The target is an ArsR family transcriptional regulator from Alphaproteobacteria. Its site is a mostly helical surface rich in arginine.

Target sequence: MILSVLSALAEPTRLRAMHMLRDGEEHCVCELMQAIGATQSRMSRHMQVLKQAGLVVDRRDAQWVRYRRNSDVPSEVRAVLDAVLAVNFDEERKVA

Starting minibinder, 86 residues: NMKSLSEMLSEMVDILDEMAKKAKTLVAAEAYFFRLEAMLAELEKRYGAGHSDVKKIDSAISKVMKAVQKGEDGMKYVEAAKAELQ

Predicted complex (target, then binder):
């Protein structure tokens, strides 16, 4: 479980998607595509990786798929995820 | 440093082939997915996502990825991609 979670987070597109989802709000796949700059097929593949790792859930809202972070993750996984999502990408660039 | 479209597609098919043969879990597949997604993004930047060969390799990635996620054999999708991208 922990290796699949870390592997799922260790990719820029997926990490940005999780940052967008960190406040628990739903986002449609089109919103993620626009903010991140990925095509629909690439975004769908990344979101499926996150879903398979248990980090997001999806909901069909008419013809749209909406994503939200998964609130049912084990508490140890939630602690790791919250720590990762507390890190700002821009802060990492400044440190380097 | 700049590889031709044909060279990049050939390398991507080789990566898909290796993934279909060797990756038994999503964790094992991740290094392959990471490389393939980076290469696809470059092709989309250079040629556009609507380019026929870019669409073909994009589709192959999706099919092999789904097979790996379901624990199924992805080799038929690799072979179809080889035939389509000659």
């Amino acid at each position: 479980m922990i290796l699949s979670v870390l592997s799922a987070l260790a990719e820029p597109t997926r990490l940005r998607a999780m940052h967008m989802l960190r406040d628990g709000e739903e986002h449609c796949v089109c919103e993620l595509m626009q903010a991140i700059g990925a095509t629909q097929s690439r975004m769908s593949r990344h979101m499926q990786v996150l879903k398979q790792a248990g980090l997001v859930v999806d909901r069909r809202d008419a013809q749209w798929v909406r994503y939200r972070r998964n609130s049912d993750v084990p508490s140890e996984v939630r602690a790791v995820l919250d720590a990762v999502l507390a890190v700002n990408f821009d802060e990492e660039r400044k440190v380097a | 440093n700049m590889k031709s479209l044909s060279e990049m597609l050939s390398e991507m098919v080789d990566i898909l082939d290796e993934m279909a043969k060797k990756a038994k879990t999503l964790v094992a597949a991740e290094a392959y997915f990471f490389r393939l997604e980076a290469m696809l993004a470059e092709l989309e930047k250079r040629y556009g996502a609507g380019h026929s060969d870019v669409k073909k390799i994009d589709s192959a990635i999706s099919k092999v990825m789904k097979a790996v996620q379901k624990g199924e054999d992805g080799m038929k999708y690799v072979e179809a991609a080889k035939a389509e991208l000659q």

On the target, the site takes in Leu3, Ser4, Ser7, Ala8 and Arg14, a helical stretch with Ser41, Arg42, Arg45, His46, Gln48, Val49 and Gln52, and the loop residues Glu11 and Thr39. The binder faces it with its second and third helices. Every structure and outcome here is computed, not measured. Each step makes substitutions in the running best, which at first is the starting binder.

Binder Leu26 rests against target Gln52, while binder Asp58 hydrogen-bonds to target Ser41 and Arg45 and forms a salt bridge with the latter. What follows from Leu26 to His with Asp58 to Tyr?

Result: The variant comes out far behind in the prediction, with no reliable placement on the target. Losing the charge pair is a plausible cause, though either substitution could contribute.

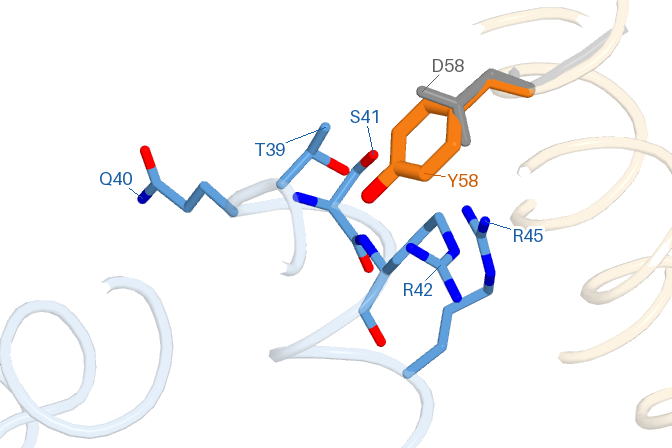
Asp58 to Tyr overlaid on the earlier pose, with the old side chain gray, the new one orange, and target residues, including Ser41 and Arg45, blue. Throughout, dashed lines are the polar contacts of just the one model drawn; the text goes by what most predictions agree on, which may be fewer bonds.

Binder Phe34 lies against target Glu11. What if Phe34 to Ser accompanies Leu26 to Lys, next to target Gln52?

Result: Predicted binding is about the same. Lys26 hydrogen-bonds to the backbone of target Gln52, and Ser34 to target Arg14. Binder Glu30 gives up Arg14 for target Ser7 and Val49, so gains and losses may cancel.

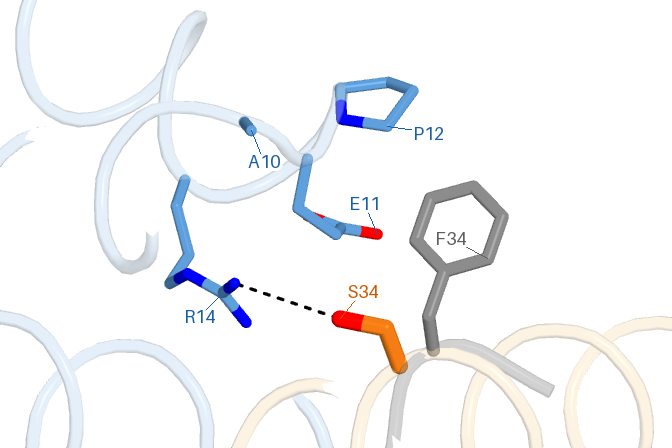
Phe34 to Ser beside target Glu11 and Arg14.

Binder Val27 touches target Ser4. How does Val27 to Met fare?

Result: It is predicted to bind worse. Methionine reaches target Leu3 as well as Ser4, so the contacts alone do not explain the loss. Its flexible chain may be costly to hold still.

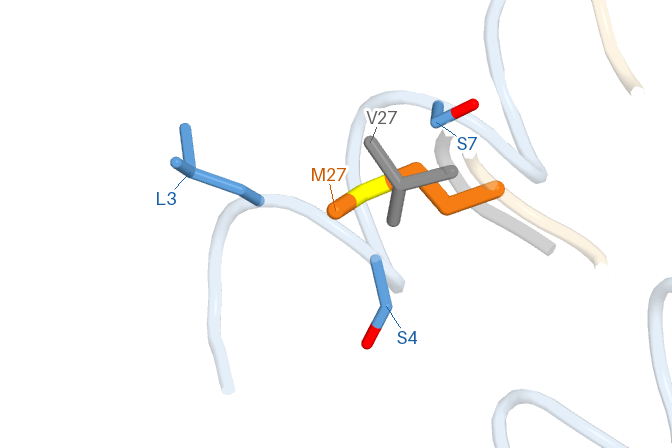
Val27 to Met beside target Leu3, Ser4 and Ser7.

Binder Glu30 forms a salt bridge with target Arg14, and binder Met65 grazes target Arg45 and Val49. What about Glu30 to Gln with Met65 to Arg?

Result: This variant is far less likely to bind, by the model, and finds no dependable docking. It removes a charge pair and puts a positive charge near target Arg45, and either may hurt.

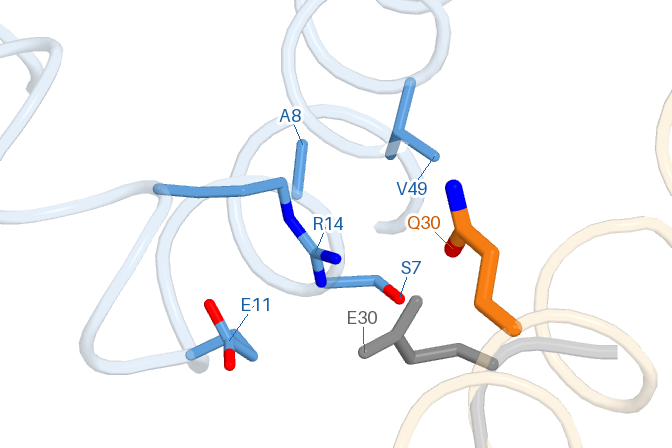
Glu30 to Gln overlaid on the earlier pose, near target Ser7 and Arg14.

Return to binder Asp58, the partner of target Ser41 and Arg45. What does Asp58 to Phe do alone?

Result: A much weaker binder is expected, and its position on the target is uncertain. Both aromatic replacements have now fared badly, suggesting that this spot needs the carboxylate's charge and hydrogen bonds.

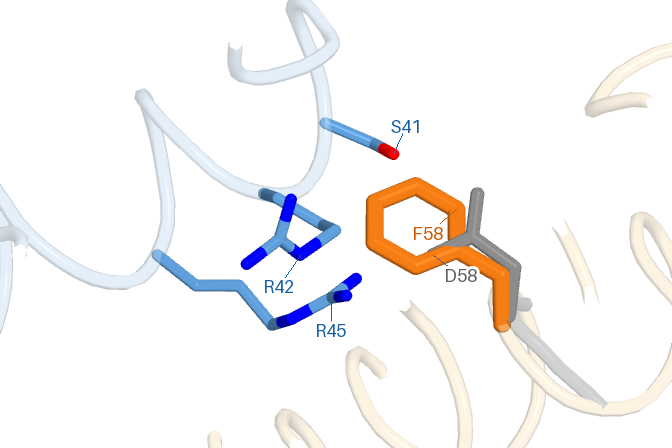
Asp58 to Phe overlaid on the earlier pose, near target Ser41 and Arg45.

Binder Phe34 meets target Glu11, and binder Met65 skims target Arg45 and Val49. What comes of Phe34 to Arg with Met65 to Pro?

Result: The pair is predicted to destabilize the complex greatly, leaving no trustworthy arrangement. Proline may disrupt the binder's third helix, and target Arg14 may repel the arginine, but the effects cannot be separated.

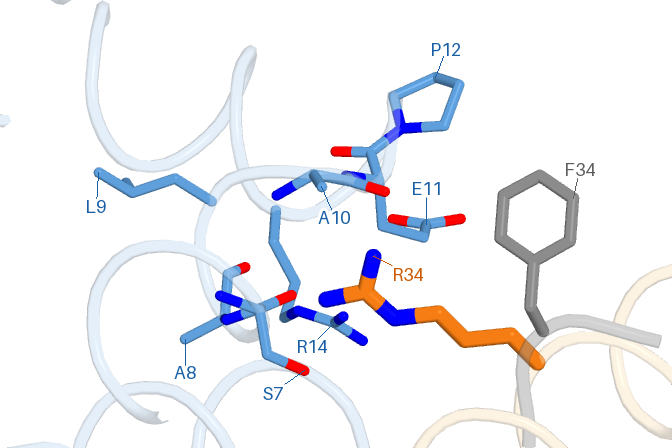
Phe34 to Arg overlaid on the earlier pose, near target Glu11 and Arg14.

Binder Glu37 forms salt bridges with target Arg42 and Arg45 and leans on His46. Binder Leu85, in the fourth helix, has no lasting target contact. How do Glu37 to Asp and Leu85 to Phe compare?

Result: They come out far ahead in the prediction, and both enter the running best. Asp37 keeps the Arg42 bridge and gains a hydrogen bond to target His46, though it sits near the like charge of target Glu11. Its bridge to Arg45 goes, as does binder Glu44's to Arg42. The shorter acid probably fits better beside His46, but a contribution from Phe85 cannot be excluded.

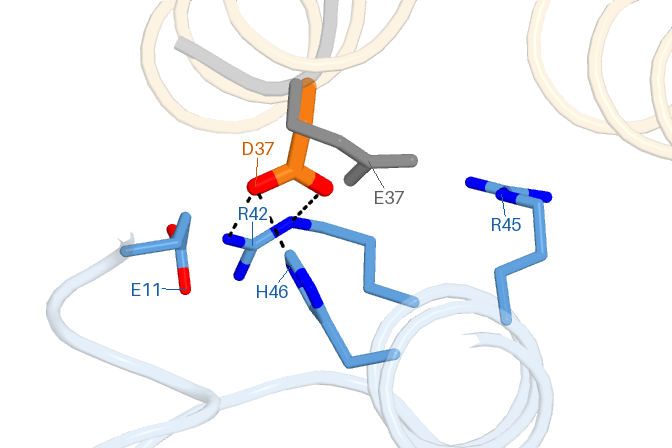
Glu37 to Asp among target Glu11, Arg42, Arg45 and His46.

Binder Glu30 still pairs with target Arg14. What happens with Glu30 to Asn?

Result: The design is predicted to bind better and becomes the running best. Asn30 trades the salt bridge for a hydrogen bond to target Ser7. A short, neutral amide may sit more comfortably here, near acidic target Glu11.

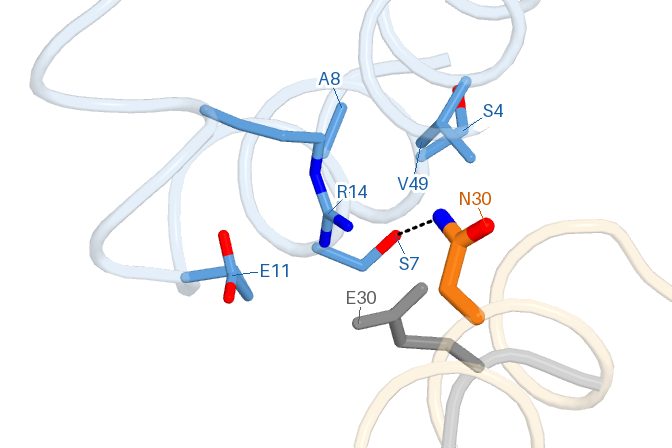
Glu30 to Asn beside target Ser7, Glu11 and Arg14.

Binder Asp37 engages target Arg42 and His46, whereas binder Glu44 only brushes target Thr39 and Arg42. Where do Asp37 to Ala and Glu44 to Gln lead?

Result: By the model, binding is far less likely, and no clear complex emerges. Alanine can make neither the salt bridge nor the hydrogen bond, making it the likelier culprit.

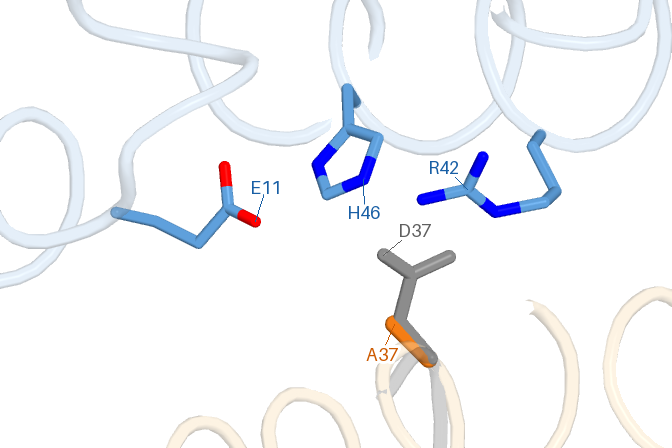
Asp37 to Ala overlaid on the earlier pose, near target Arg42 and His46.

Binder Leu26 now touches target Ser4 and Gln52, and binder Phe33 nestles against target Arg45, His46 and Val49. What do Leu26 to Ile and Phe33 to Tyr bring?

Result: The prediction is roughly level, and the running best stays. Ile26 retains only Ser4, while Tyr33 keeps the ring's contacts and adds a hydrogen bond to Arg45. Both positions seem to tolerate close relatives.

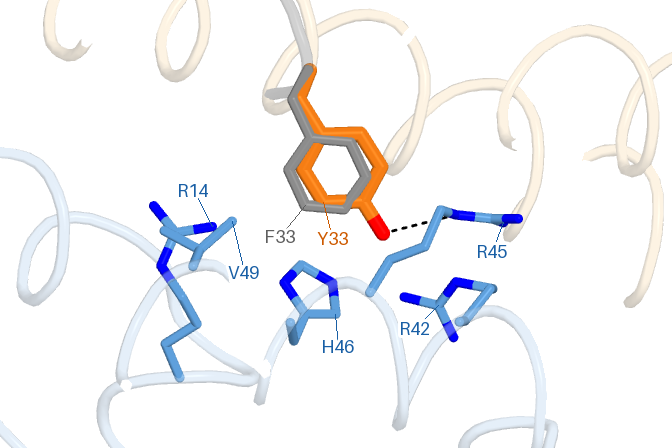
Phe33 to Tyr beside target Arg45, His46 and Val49.

Binder Leu40 presses against target Arg42, which binder Ala41 scarcely reaches. What is the effect of Leu40 to Pro with Ala41 to Leu?

Result: Predicted binding is far worse, with no settled pose. Proline lacks the backbone hydrogen donor a helix needs and probably distorts the binder's second helix. The bulk of Leu41 may add to the trouble.

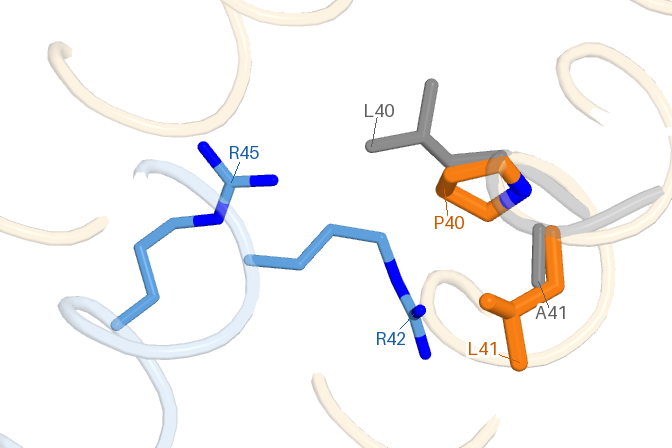
Leu40 to Pro and Ala41 to Leu overlaid on the earlier pose, near target Arg42 and Arg45.

Binder Val27 now sits against target Leu3 and Ser7. How about Val27 to Leu?

Result: A weaker binder is expected. Leucine only skims target Leu3, Ser4 and Ser7, and binder Gln69 loses contact with target Gln52. Like methionine, leucine lacks valine's branch next to the backbone, a shape this spot may prefer.

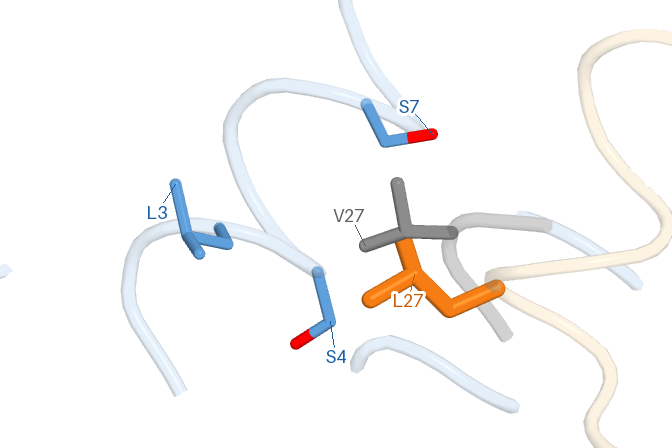
Val27 to Leu beside target Leu3, Ser4 and Ser7.

Take the same valine, along with binder Ser62, which hydrogen-bonds to target Arg45. What do Val27 to Ile and Ser62 to Glu yield?

Result: The model sees little difference, and neither is carried forward. Ile27 contacts target Leu3, Ser4 and Ser7, consistent with a preference for early branching. Glu62 forms a salt bridge with Arg45, and binder Gln69 hydrogen-bonds to target Gln52, but binder Asp58 loses its backbone hydrogen bond to Arg45.

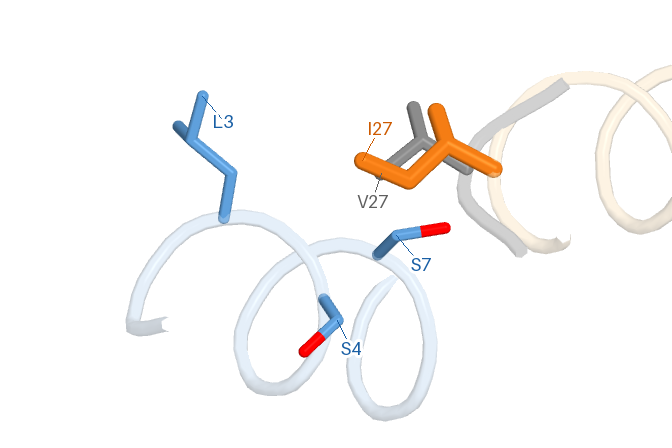
Val27 to Ile beside target Leu3, Ser4 and Ser7.

With binder Phe34 against target Glu11 and binder Ser62 bonded to target Arg45, what if Phe34 to Asp joins Ser62 to Glu?

Result: The pair is predicted to stabilize the complex, and both enter the running best. Asp34 forms a salt bridge with target Arg14 despite nearby Glu11. Glu62 again pairs with Arg45 as binder Asp58's backbone bond goes. Since Glu62 brings no net gain alongside Ile27, Asp34 may matter more, though neither is tested alone.

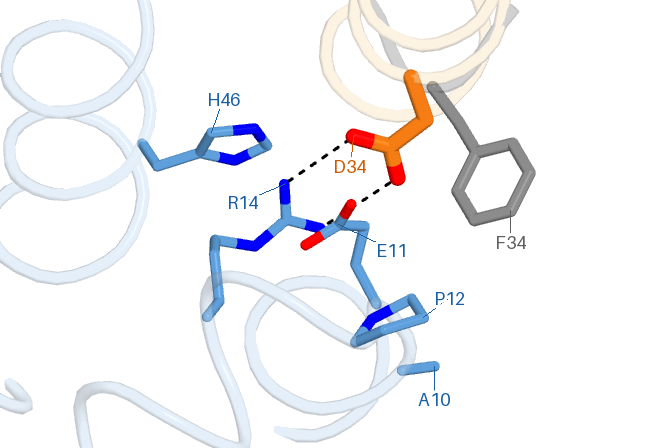
Phe34 to Asp beside target Glu11 and Arg14.

Binder Asp34 pairs with target Arg14, and binder Ala41 lies just within reach of target Arg42. How do Asp34 to Trp and Ala41 to Trp fare?

Result: They fall far behind in the prediction. Trp34 lies against target Glu11 and Trp41 against Arg42, but the Arg14 bridge is gone. Large rings appear to suit this charged surface poorly.

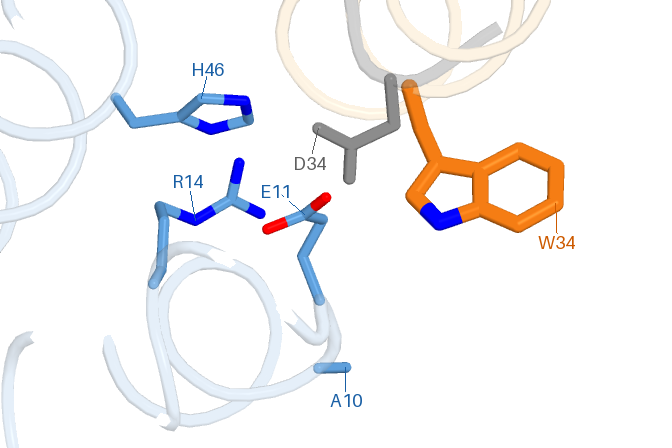
Asp34 to Trp beside target Glu11 and Arg14.

Binder Glu44 lightly touches target Thr39 and Arg42, while binder Glu62 pairs with target Arg45. What follows from Glu44 to Leu with Glu62 to Arg?

Result: The variant is expected to be a far weaker binder. Leu44 settles against Thr39 and Arg42, but Arg62 hardly meets Arg45, and binder Asn30 loses its bond to target Ser7. Turning attraction to Arg45 into repulsion is the likely main cost.

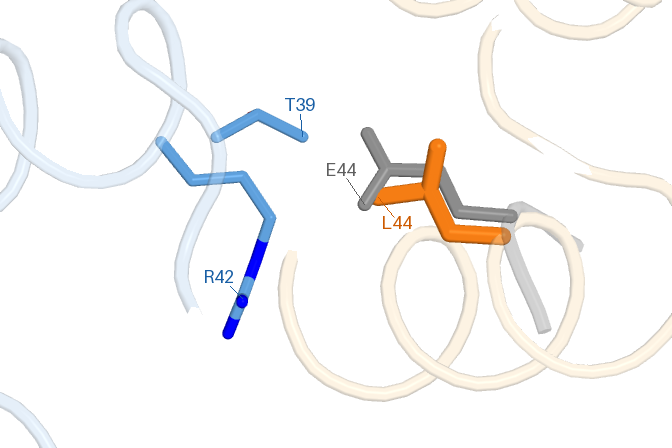
Glu44 to Leu beside target Thr39 and Arg42.

Binder Val27 contacts target Leu3 and Ser7, and binder Asp37 bonds with target Arg42 and His46. What happens with Val27 to Gln and Asp37 to Glu?

Result: This design is predicted to bind worse. Gln27 keeps only Leu3. Glu37 shifts its salt bridge to target Arg45 and loses the His46 hydrogen bond, while binder Glu44 pairs with Arg42. Either longer side chain may fit less well.

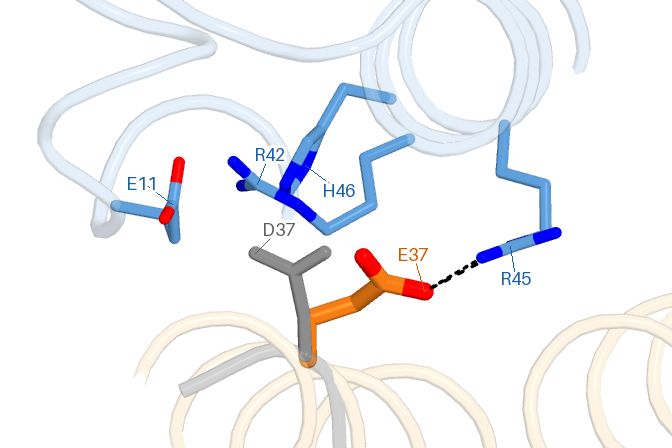
Asp37 to Glu among target Arg42, Arg45 and His46.

The best design overall carries Glu30 to Asn, Phe34 to Asp, Glu37 to Asp, Ser62 to Glu and Leu85 to Phe. It is predicted to bind far better than the start, with a confidently modelled interface.

Final sequence: NMKSLSEMLSEMVDILDEMAKKAKTLVAANAYFDRLDAMLAELEKRYGAGHSDVKKIDSAIEKVMKAVQKGEDGMKYVEAAKAEFQ

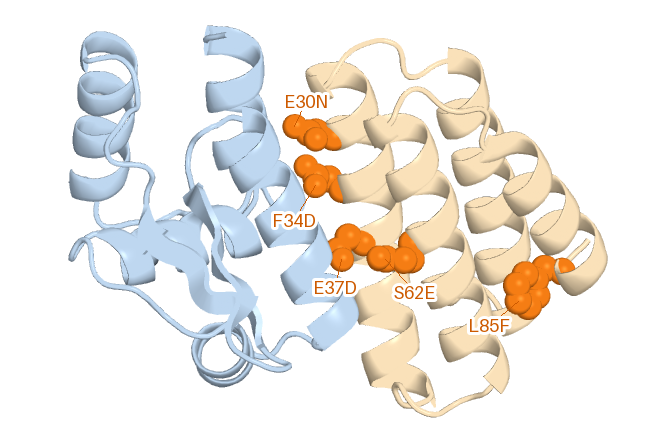
The whole final complex, with the target pale blue, the binder pale orange, and side chains that differ from the start as orange spheres.

What, then, does this target want? The predictions favor acids facing its arginines: binder Asp34 at target Arg14, binder Asp37 at target Arg42 and His46, and binder Asp58 and Glu62 at target Arg45. Position 30 is the exception, where a neutral asparagine bonded to target Ser7 is preferred to glutamate.

Around these, the favored binder keeps nonpolar contacts: valine or perhaps isoleucine at 27, an aromatic ring at 33, Leu40 against target Arg42, and Ile61 and Met65 against target Arg45. Binder position 26 appears more forgiving. The predictions argue against an aromatic at 58 and methionine or leucine at 27. On the less direct evidence of paired substitutions, they also discourage losing the acid at 37, prolines in the contact helices, tryptophans at 34 and 41, and arginines facing the target's own.